# Nanobody mutations at a loop site on 2-iminobutanoate/2-iminopropanoate deaminase

Target, 2-iminobutanoate/2-iminopropanoate deaminase: MPIQRLQTNARMSQAVIANGFIFLAGQVASDTTADVAGQTAQIVAKIDALLKEAGSDKTRIVQATIWLADHKTFAEMNTVWDAWVPEGHAPARACVESALAFPPYTVEIGIIAAV

Starting nanobody: EVQLQASGGGLVQAGGSLRLSCAASGRTSDNHVMAWFRQAPGKEREFVTAILLIMDTTSYTDSVKGRFTISRDNAKNTVYLEMNSLKPEDTAVYYCATARFNRGLDPRREDNYDYWGQGTQVTVSS

Predicted structure:
């Protein structure tokens, strides 16, 4: 029954655990001076840390949504993503272009994982 | 309304370090971007760095990357600029600025900032 929230401030939680699933807030880079690959690397490291805090790991990811500020950076983002995804455990993934809430962001990734 | 007080400037030799502070009074929240800009003599004011407070996301201009670090003190409504490996080219009046964060705000554009502190002079001698 209980919904568990991790790293919560007045606007949002970085992770919400409910009914056997973990819902991550859209993850973005902490240092946006990095290029697309660098921002993606920061994001997947954050996902690893949040899933670990929630008692899970990246082999348990069921769904991923990737927003790119510029769709032409798809290959650069995938270079990092493909190296990070565990063999045999690729999630259901969507990757689309969208303006992001803060223009220096080039990538944002949303994650749903199983506990 | 926000009032900003920038401080910490001074004279330093090349290779030295300084720490600037920008204290905000009035209503600021995690829903703000805080930035540093600088203006060298005879030049236009240029972006140095910004931090999006709700996410602690930072952005830096290329010329200061790896040498300058922006940070904040959550409790004191204050933003810092740690400047290391200073060069004569860093000589400028440094200004802090803030704006309410909204979608589409590019922190690197000075036109997007609503409130500006008075500058603090940084002079780097060769």
């Amino acid at each position: 029954m209980p919904i568990q929230r991790l790293q919560t401030n007045a606007r949002m939680s970085q992770a919400v655990i409910a009914n056997g699933f973990i819902f991550l807030a859209g993850q973005v880079a902490s240092d946006t001076t990095a290029d697309v690959a660098g921002q993606t690397a920061q994001i997947v490291a954050k996902i690893d840390a949040l899933l670990k805090e929630a008692g899970s790991d990246k082999t348990r990811i069921v769904q991923a949504t990737i927003w790119l500020a510029d769709h032409k950076t798809f290959a650069e983002m995938n270079t990092v993503w493909d190296a990070w995804v565990p063999e045999g455990h690729a999630p259901a993934r969507a990757c689309v272009e969208s303006a992001l809430a803060f223009p220096p962001y080039t990538v944002e990734i949303g994650i749903i994982a199983a506990v | 309304e926000v009032q900003l007080q920038a401080s910490g400037g001074g004279l330093v030799q090349a290779g030295g370090s300084l720490r600037l502070s920008c204290a905000a009074s009035g209503r600021t929240s995690d829903n703000h971007v805080m930035a540093w800009f600088r203006q060298a003599p005879g030049k236009e004011r240029e972006f140095v760095t910004a931090i999006l407070l709700i996410m602690d996301t930072t952005s830096y201009t290329d010329s200061v990357k790896g040498r300058f670090t922006i940070s904040r003190d959550n409790a004191k409504n204050t933003v810092y600029l740690e400047m290391n490996s200073l060069k004569p080219e860093d000589t400028a009046v440094y200004y802090c600025a803030t704006a309410r964060f909204n979608r589409g705000l590019d922190p690197r554009r000075e036109d997007n900032y609503d409130y500006w502190g008075q500058g603090t002079q940084v002079t780097v001698s060769s």

The site comprised target loops around Arg11, Ser30 and Phe102, with each chain numbered sequentially. The nanobody's CDR2 ran alongside target Ser30 to Thr32, while both CDR2 and CDR3 leaned on target Phe102. All structures and binding effects described here were computed, not measured. Each step was compared with the parent sequence, the best design up to that point.

## Around target Phe102 and its neighboring loops

Step 1, binder Leu52 to Tyr with Leu105 to Phe, was strongly disfavored by the calculation. Leu52 had rested against target Phe102, while Leu105 only grazed target Phe102 and Pro103. The variant could not be placed reliably, perhaps because one or both rings crowded this area.

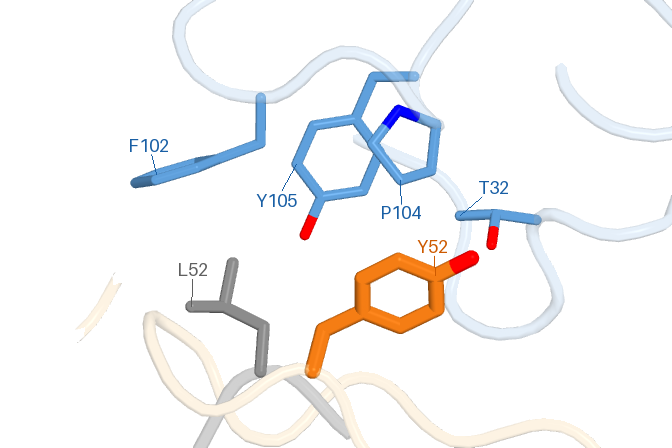
Binder Leu52 to Tyr near target Phe102 and Tyr105, with the old side chain gray, the new one orange and target residues blue. Each close-up shows one of several predicted models, with close polar atoms joined by dashes; the discussion ignores those that don't recur across predictions.

In step 2, binder Leu52 to Val alone underperformed in silico and left the binding position uncertain. Valine is shorter and branches nearer the backbone, so it may have been unable to reproduce leucine's fit against target Phe102.

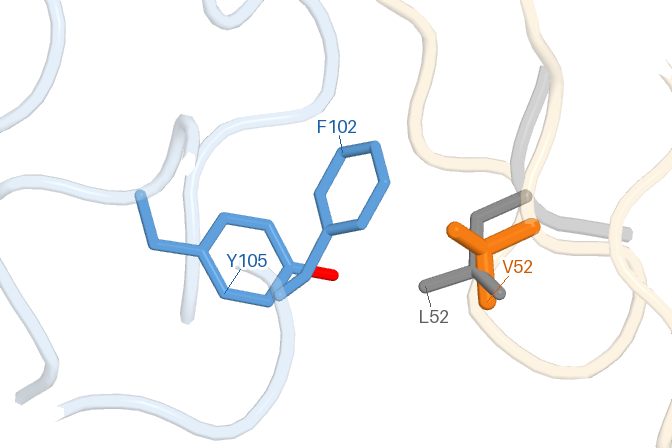
Binder Leu52 to Val beside target Phe102 and Tyr105.

Step 3 changed binder Asp56 to Trp, and the modelled interaction got weaker. Asp56 had merely brushed target Ser30, and no dependable complex emerged with tryptophan. That faint contact did not explain the loss.

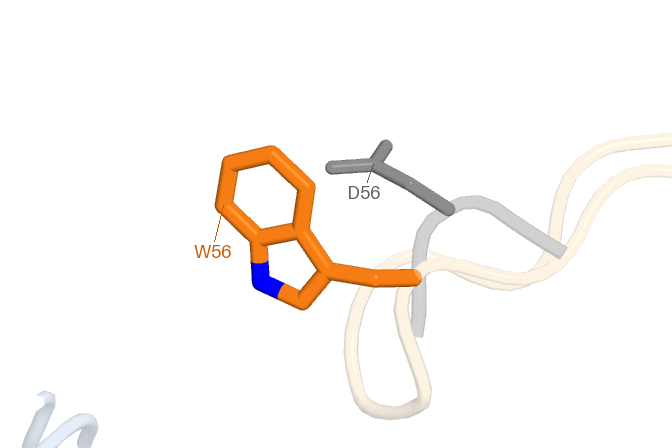
Binder Asp56 to Trp, with no target residue close enough to be drawn.

Binder Arg108 to Leu, in step 4, came out behind in the prediction, with no well-defined binding mode. Arg108 had lain at the fringe of target Pro103 and Pro104, so its length or charge may have mattered indirectly.

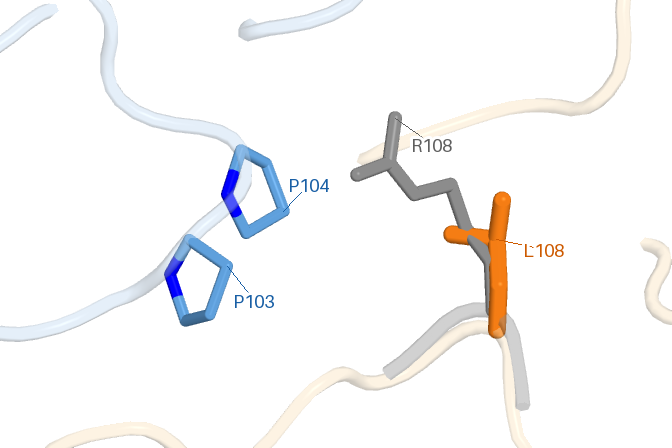
Binder Arg108 to Leu near target Pro103 and Pro104.

## CDR2 and CDR3 across the three target loops

Step 5 combined binder Asp56 to Ser with Thr57 to Lys and was predicted to bind far worse. Thr57 had nestled among target Thr32, Phe102 and Tyr105, hydrogen bonding to the tyrosine. A long, charged lysine would plausibly fit poorly there, although the complex was uncertain and Asp56 had also changed.

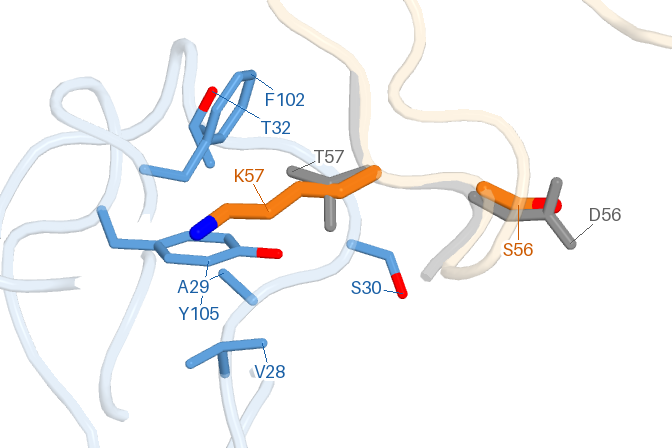
Binder Thr57 to Lys and Asp56 to Ser, laid onto the earlier design's pose near target Ser30, Thr32, Phe102 and Tyr105.

With binder Ile54 to Leu and Asp106 to Asn in step 6, the modelled interaction became much weaker. The original residues had lain against target Arg11 and Pro103, respectively. One mutation moved a branch point and the other removed a charge, but without a trustworthy structure neither could be singled out.

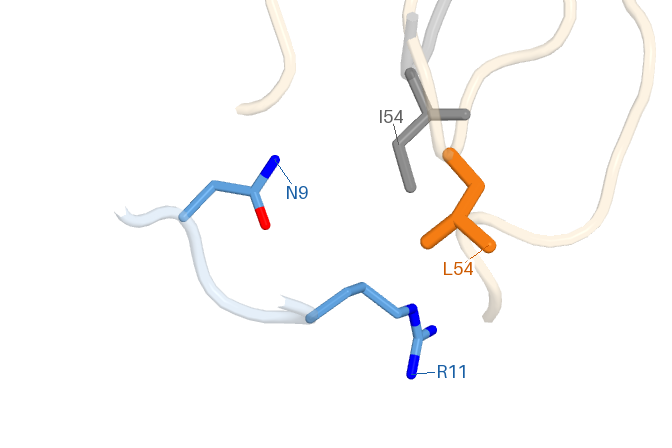
Binder Ile54 to Leu beside target Asn9 and Arg11.

Step 7, binder Thr57 to Ser with Thr58 to Ile, was strongly favored by the calculation. Ser57 kept the contacts with target Phe102 and Tyr105, including the hydrogen bond to the tyrosine. It stopped touching target Thr32 and gained a hydrogen bond to the backbone of target Ala29, suggesting that losing a methyl group let the hydroxyl settle more favorably.

Ile58 gave up threonine's side-chain bond to the backbone of target Ser30 but preserved the main-chain pairing with target Ser30 and Thr32. Isoleucine, like threonine, is beta-branched and suits an extended backbone. The two contributions were not separated, and both mutations entered the parent sequence.

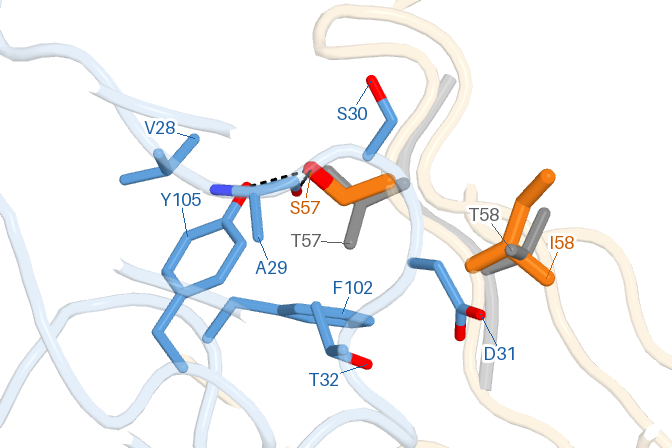
Binder Thr57 to Ser and Thr58 to Ile among target Ala29, Ser30, Thr32, Phe102 and Tyr105.

In step 8, binder Ser57 to Thr with Pro107 to Asp fell far behind in the prediction and yielded no reliable complex. The reversion put Ser57's bond to target Ala29 at risk. Aspartate also placed a charge where the rigid, nonpolar Pro107 had met target Phe102 and Pro104, so either mutation could have been costly.

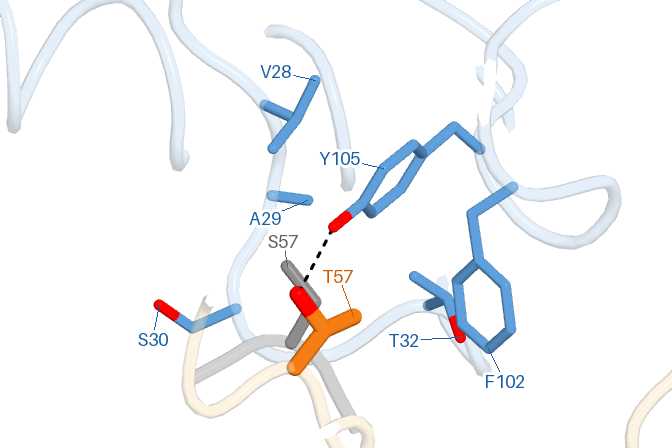
Binder Ser57 to Thr near target Ala29, Thr32, Phe102 and Tyr105.

Step 9 paired binder Ile58 to Leu with Arg108 to Met and underperformed in silico. Leu58 retained the backbone bonds to target Ser30 and Thr32, whereas Met108 lost arginine's slight contact with target Pro103 and Pro104. Elsewhere, binder Met55 reached target Val28 and binder Asp106 left target Pro103. Given step 4, removing arginine may have contributed.

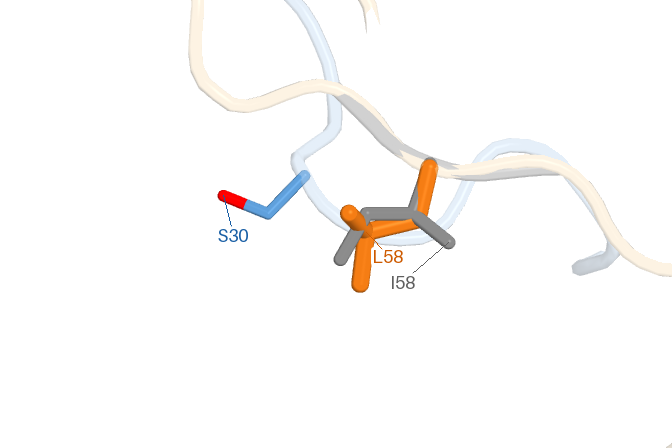
Binder Ile58 to Leu beside target Ser30.

## The flanks near target Arg11 and Pro104

Binder Val33 to Ala with Ser59 to Arg, in step 10, was predicted to bind much worse, and its placement was unresolved. Val33 had skimmed target Phe102, and Ser59 had sat against target Pro104. A bulky cation might have been unsuitable beside that proline, or alanine might have given the binder's loops less support.

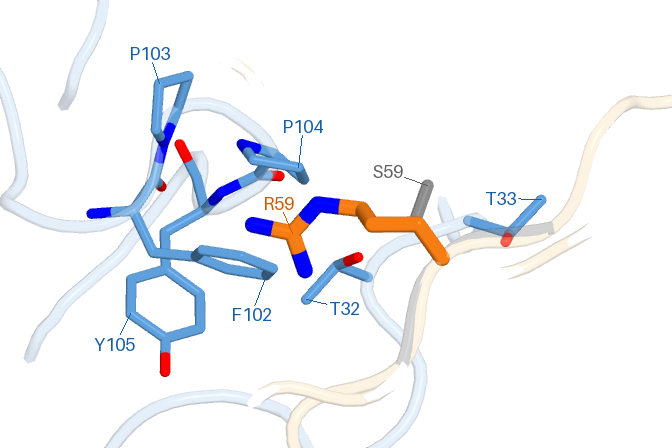
Binder Ser59 to Arg, laid onto the earlier design's pose near target Thr32, Thr33 and Pro104.

Step 11 introduced binder Ile54 to Tyr and Ser59 to Leu, and the modelled interaction got stronger. Tyr54 touched target Met12 as well as Arg11, which isoleucine had already contacted; aromatic rings generally pair well with both side chains. Leu59 offered target Pro104 a larger nonpolar surface than serine had. Either could have helped, and both were carried forward, although binder Asp106 lost its contact with target Pro103.

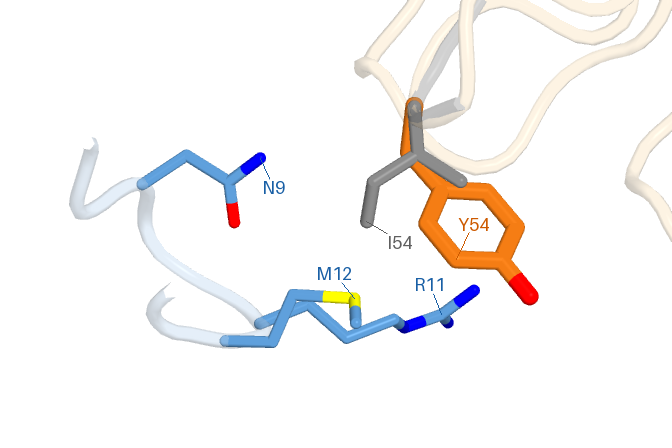
Binder Ile54 to Tyr beside target Asn9, Arg11 and Met12.

In step 12, binder Leu52 to Trp with Ser57 to Val was heavily disfavored by the calculation, which found no convincing arrangement. Tryptophan added considerable bulk where leucine had met target Phe102. Valine lacked the hydroxyl that had linked Ser57 to target Ala29 and Tyr105. Both were plausible liabilities.

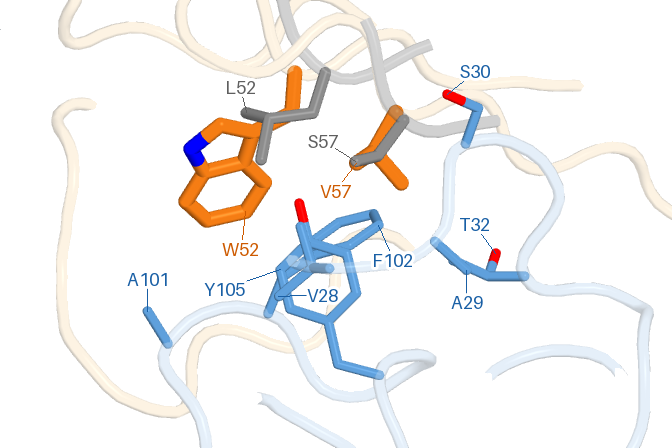
Binder Ser57 to Val and Leu52 to Trp near target Ala29, Phe102 and Tyr105.

Step 13, binder Leu59 to Ser with Asn112 to Glu, came out behind in the prediction. Ser59 still touched target Pro104, and binder Asp106 regained target Pro103. Neither residue at position 112 made lasting contact with the target. Reduced nonpolar coverage of Pro104 was a reasonable explanation, though the added charge could also have mattered.

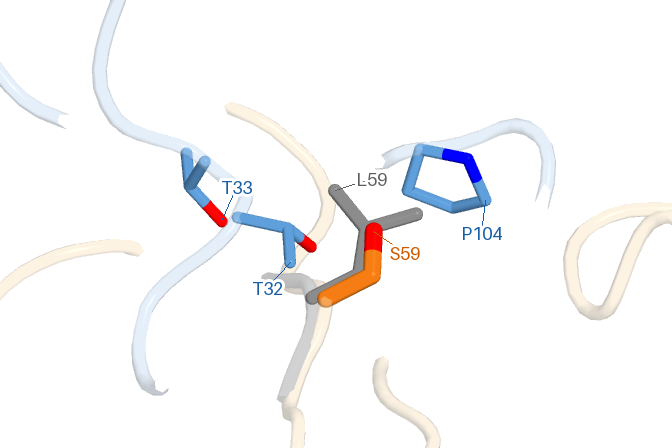
Binder Leu59 to Ser near target Thr32, Thr33 and Pro104.

## The target Ala99 to Tyr105 loop and the Ser30 edge

Binder Arg103 to Phe, the sole mutation in step 14, outperformed the parent sequence in silico. Arginine had formed no persistent target contact, whereas phenylalanine lay across target Ala99, Leu100 and Ala101. Neighboring binder Gly104 also gained a main-chain hydrogen bond with target Ala101. The ring apparently matched this nonpolar patch and helped seat CDR3, and it was retained.

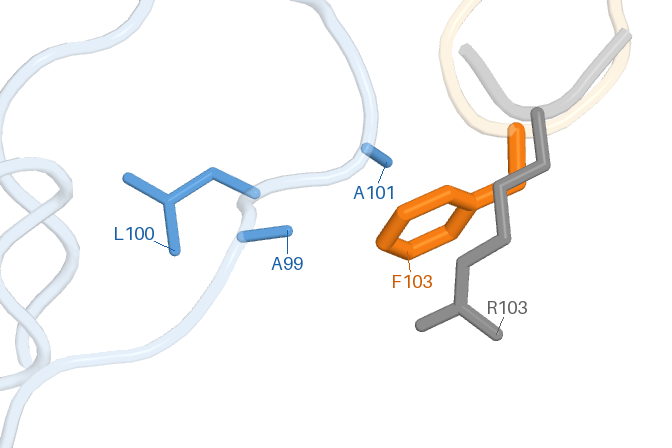
Binder Arg103 to Phe beside target Ala99, Leu100 and Ala101.

Step 15 changed binder Ser57 to Tyr and Phe101 to Tyr, and predicted binding dropped sharply. No dependable structure resulted. Tyrosine was probably too large for serine's niche between target Ala29, Phe102 and Tyr105. The other mutation added a polar hydroxyl to a ring that had rested on target Ala101 and Phe102.

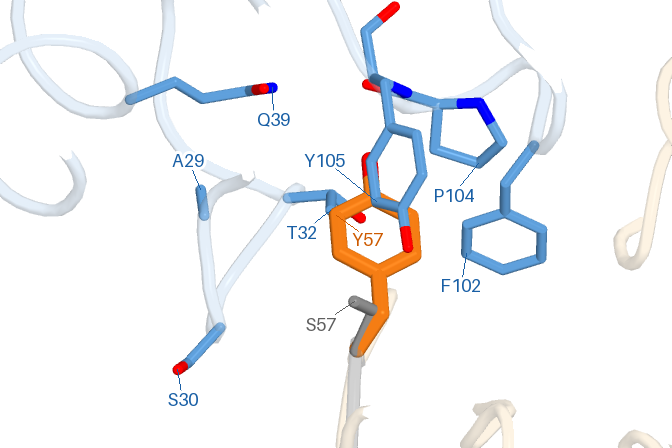
Binder Ser57 to Tyr, laid onto the earlier design's pose near target Ala29, Thr32, Phe102 and Tyr105.

In step 16, binder Asp56 to Phe with Ile58 to Leu underperformed by a wide margin in silico. Phe56, like aspartate, only grazed target Ser30, and Leu58 kept the backbone pairing. However, binder Asn31 no longer lay against target Arg11, and binder Met55 lost target Met12. A shift of the loops may have loosened that flank, but neither mutation was tested alone.

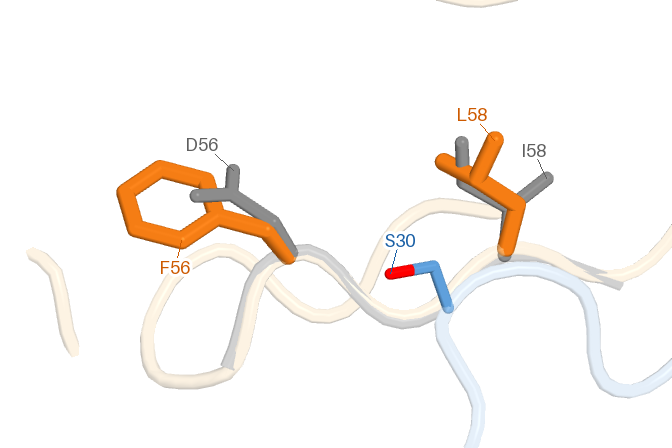
Binder Ile58 to Leu and Asp56 to Phe near target Ser30.

## The complete interface

The best design came from step 14 and carried binder Tyr54, Ser57, Ile58, Leu59 and Phe103. It was predicted to bind far better than the starting nanobody, and its interface was modelled with confidence.

Final nanobody: EVQLQASGGGLVQAGGSLRLSCAASGRTSDNHVMAWFRQAPGKEREFVTAILLYMDSILYTDSVKGRFTISRDNAKNTVYLEMNSLKPEDTAVYYCATARFNFGLDPRREDNYDYWGQGTQVTVSS

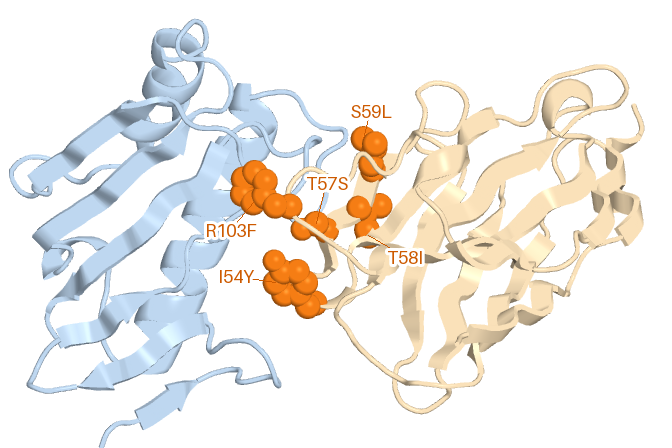
The whole final complex, with the target pale blue, the binder pale orange and side chains that differ from the start as orange spheres.

Overall, the predictions favored nonpolar binder side chains around the target's Ala99 to Pro104 stretch: Leu52, Phe101 and Pro107 on target Phe102, Leu59 on target Pro104, and Phe103 on target Ala99 to Ala101. Among the retained mutations, only Phe103 was shown to help on its own.

Along the target's Ala29 to Thr33 edge, the favored design used a small hydroxyl at binder position 57, bridging target Ala29 and Tyr105, and a beta-branched Ile58 within the backbone pairing. Framework residues Tyr60 and Lys65 held target Thr33. On the other flank, binder Asn31, an aromatic Tyr54 and Met55 covered target Arg11 and Met12.

The calculations argued against resizing binder Leu52, placing bulk at position 57 or a charge at 107, and exchanging Asp56 or Arg108 for hydrophobic residues, although the evidence at 57 and 107 came only from paired mutations. Added hydrophobicity was most clearly favored where a nonpolar target surface lay within reach.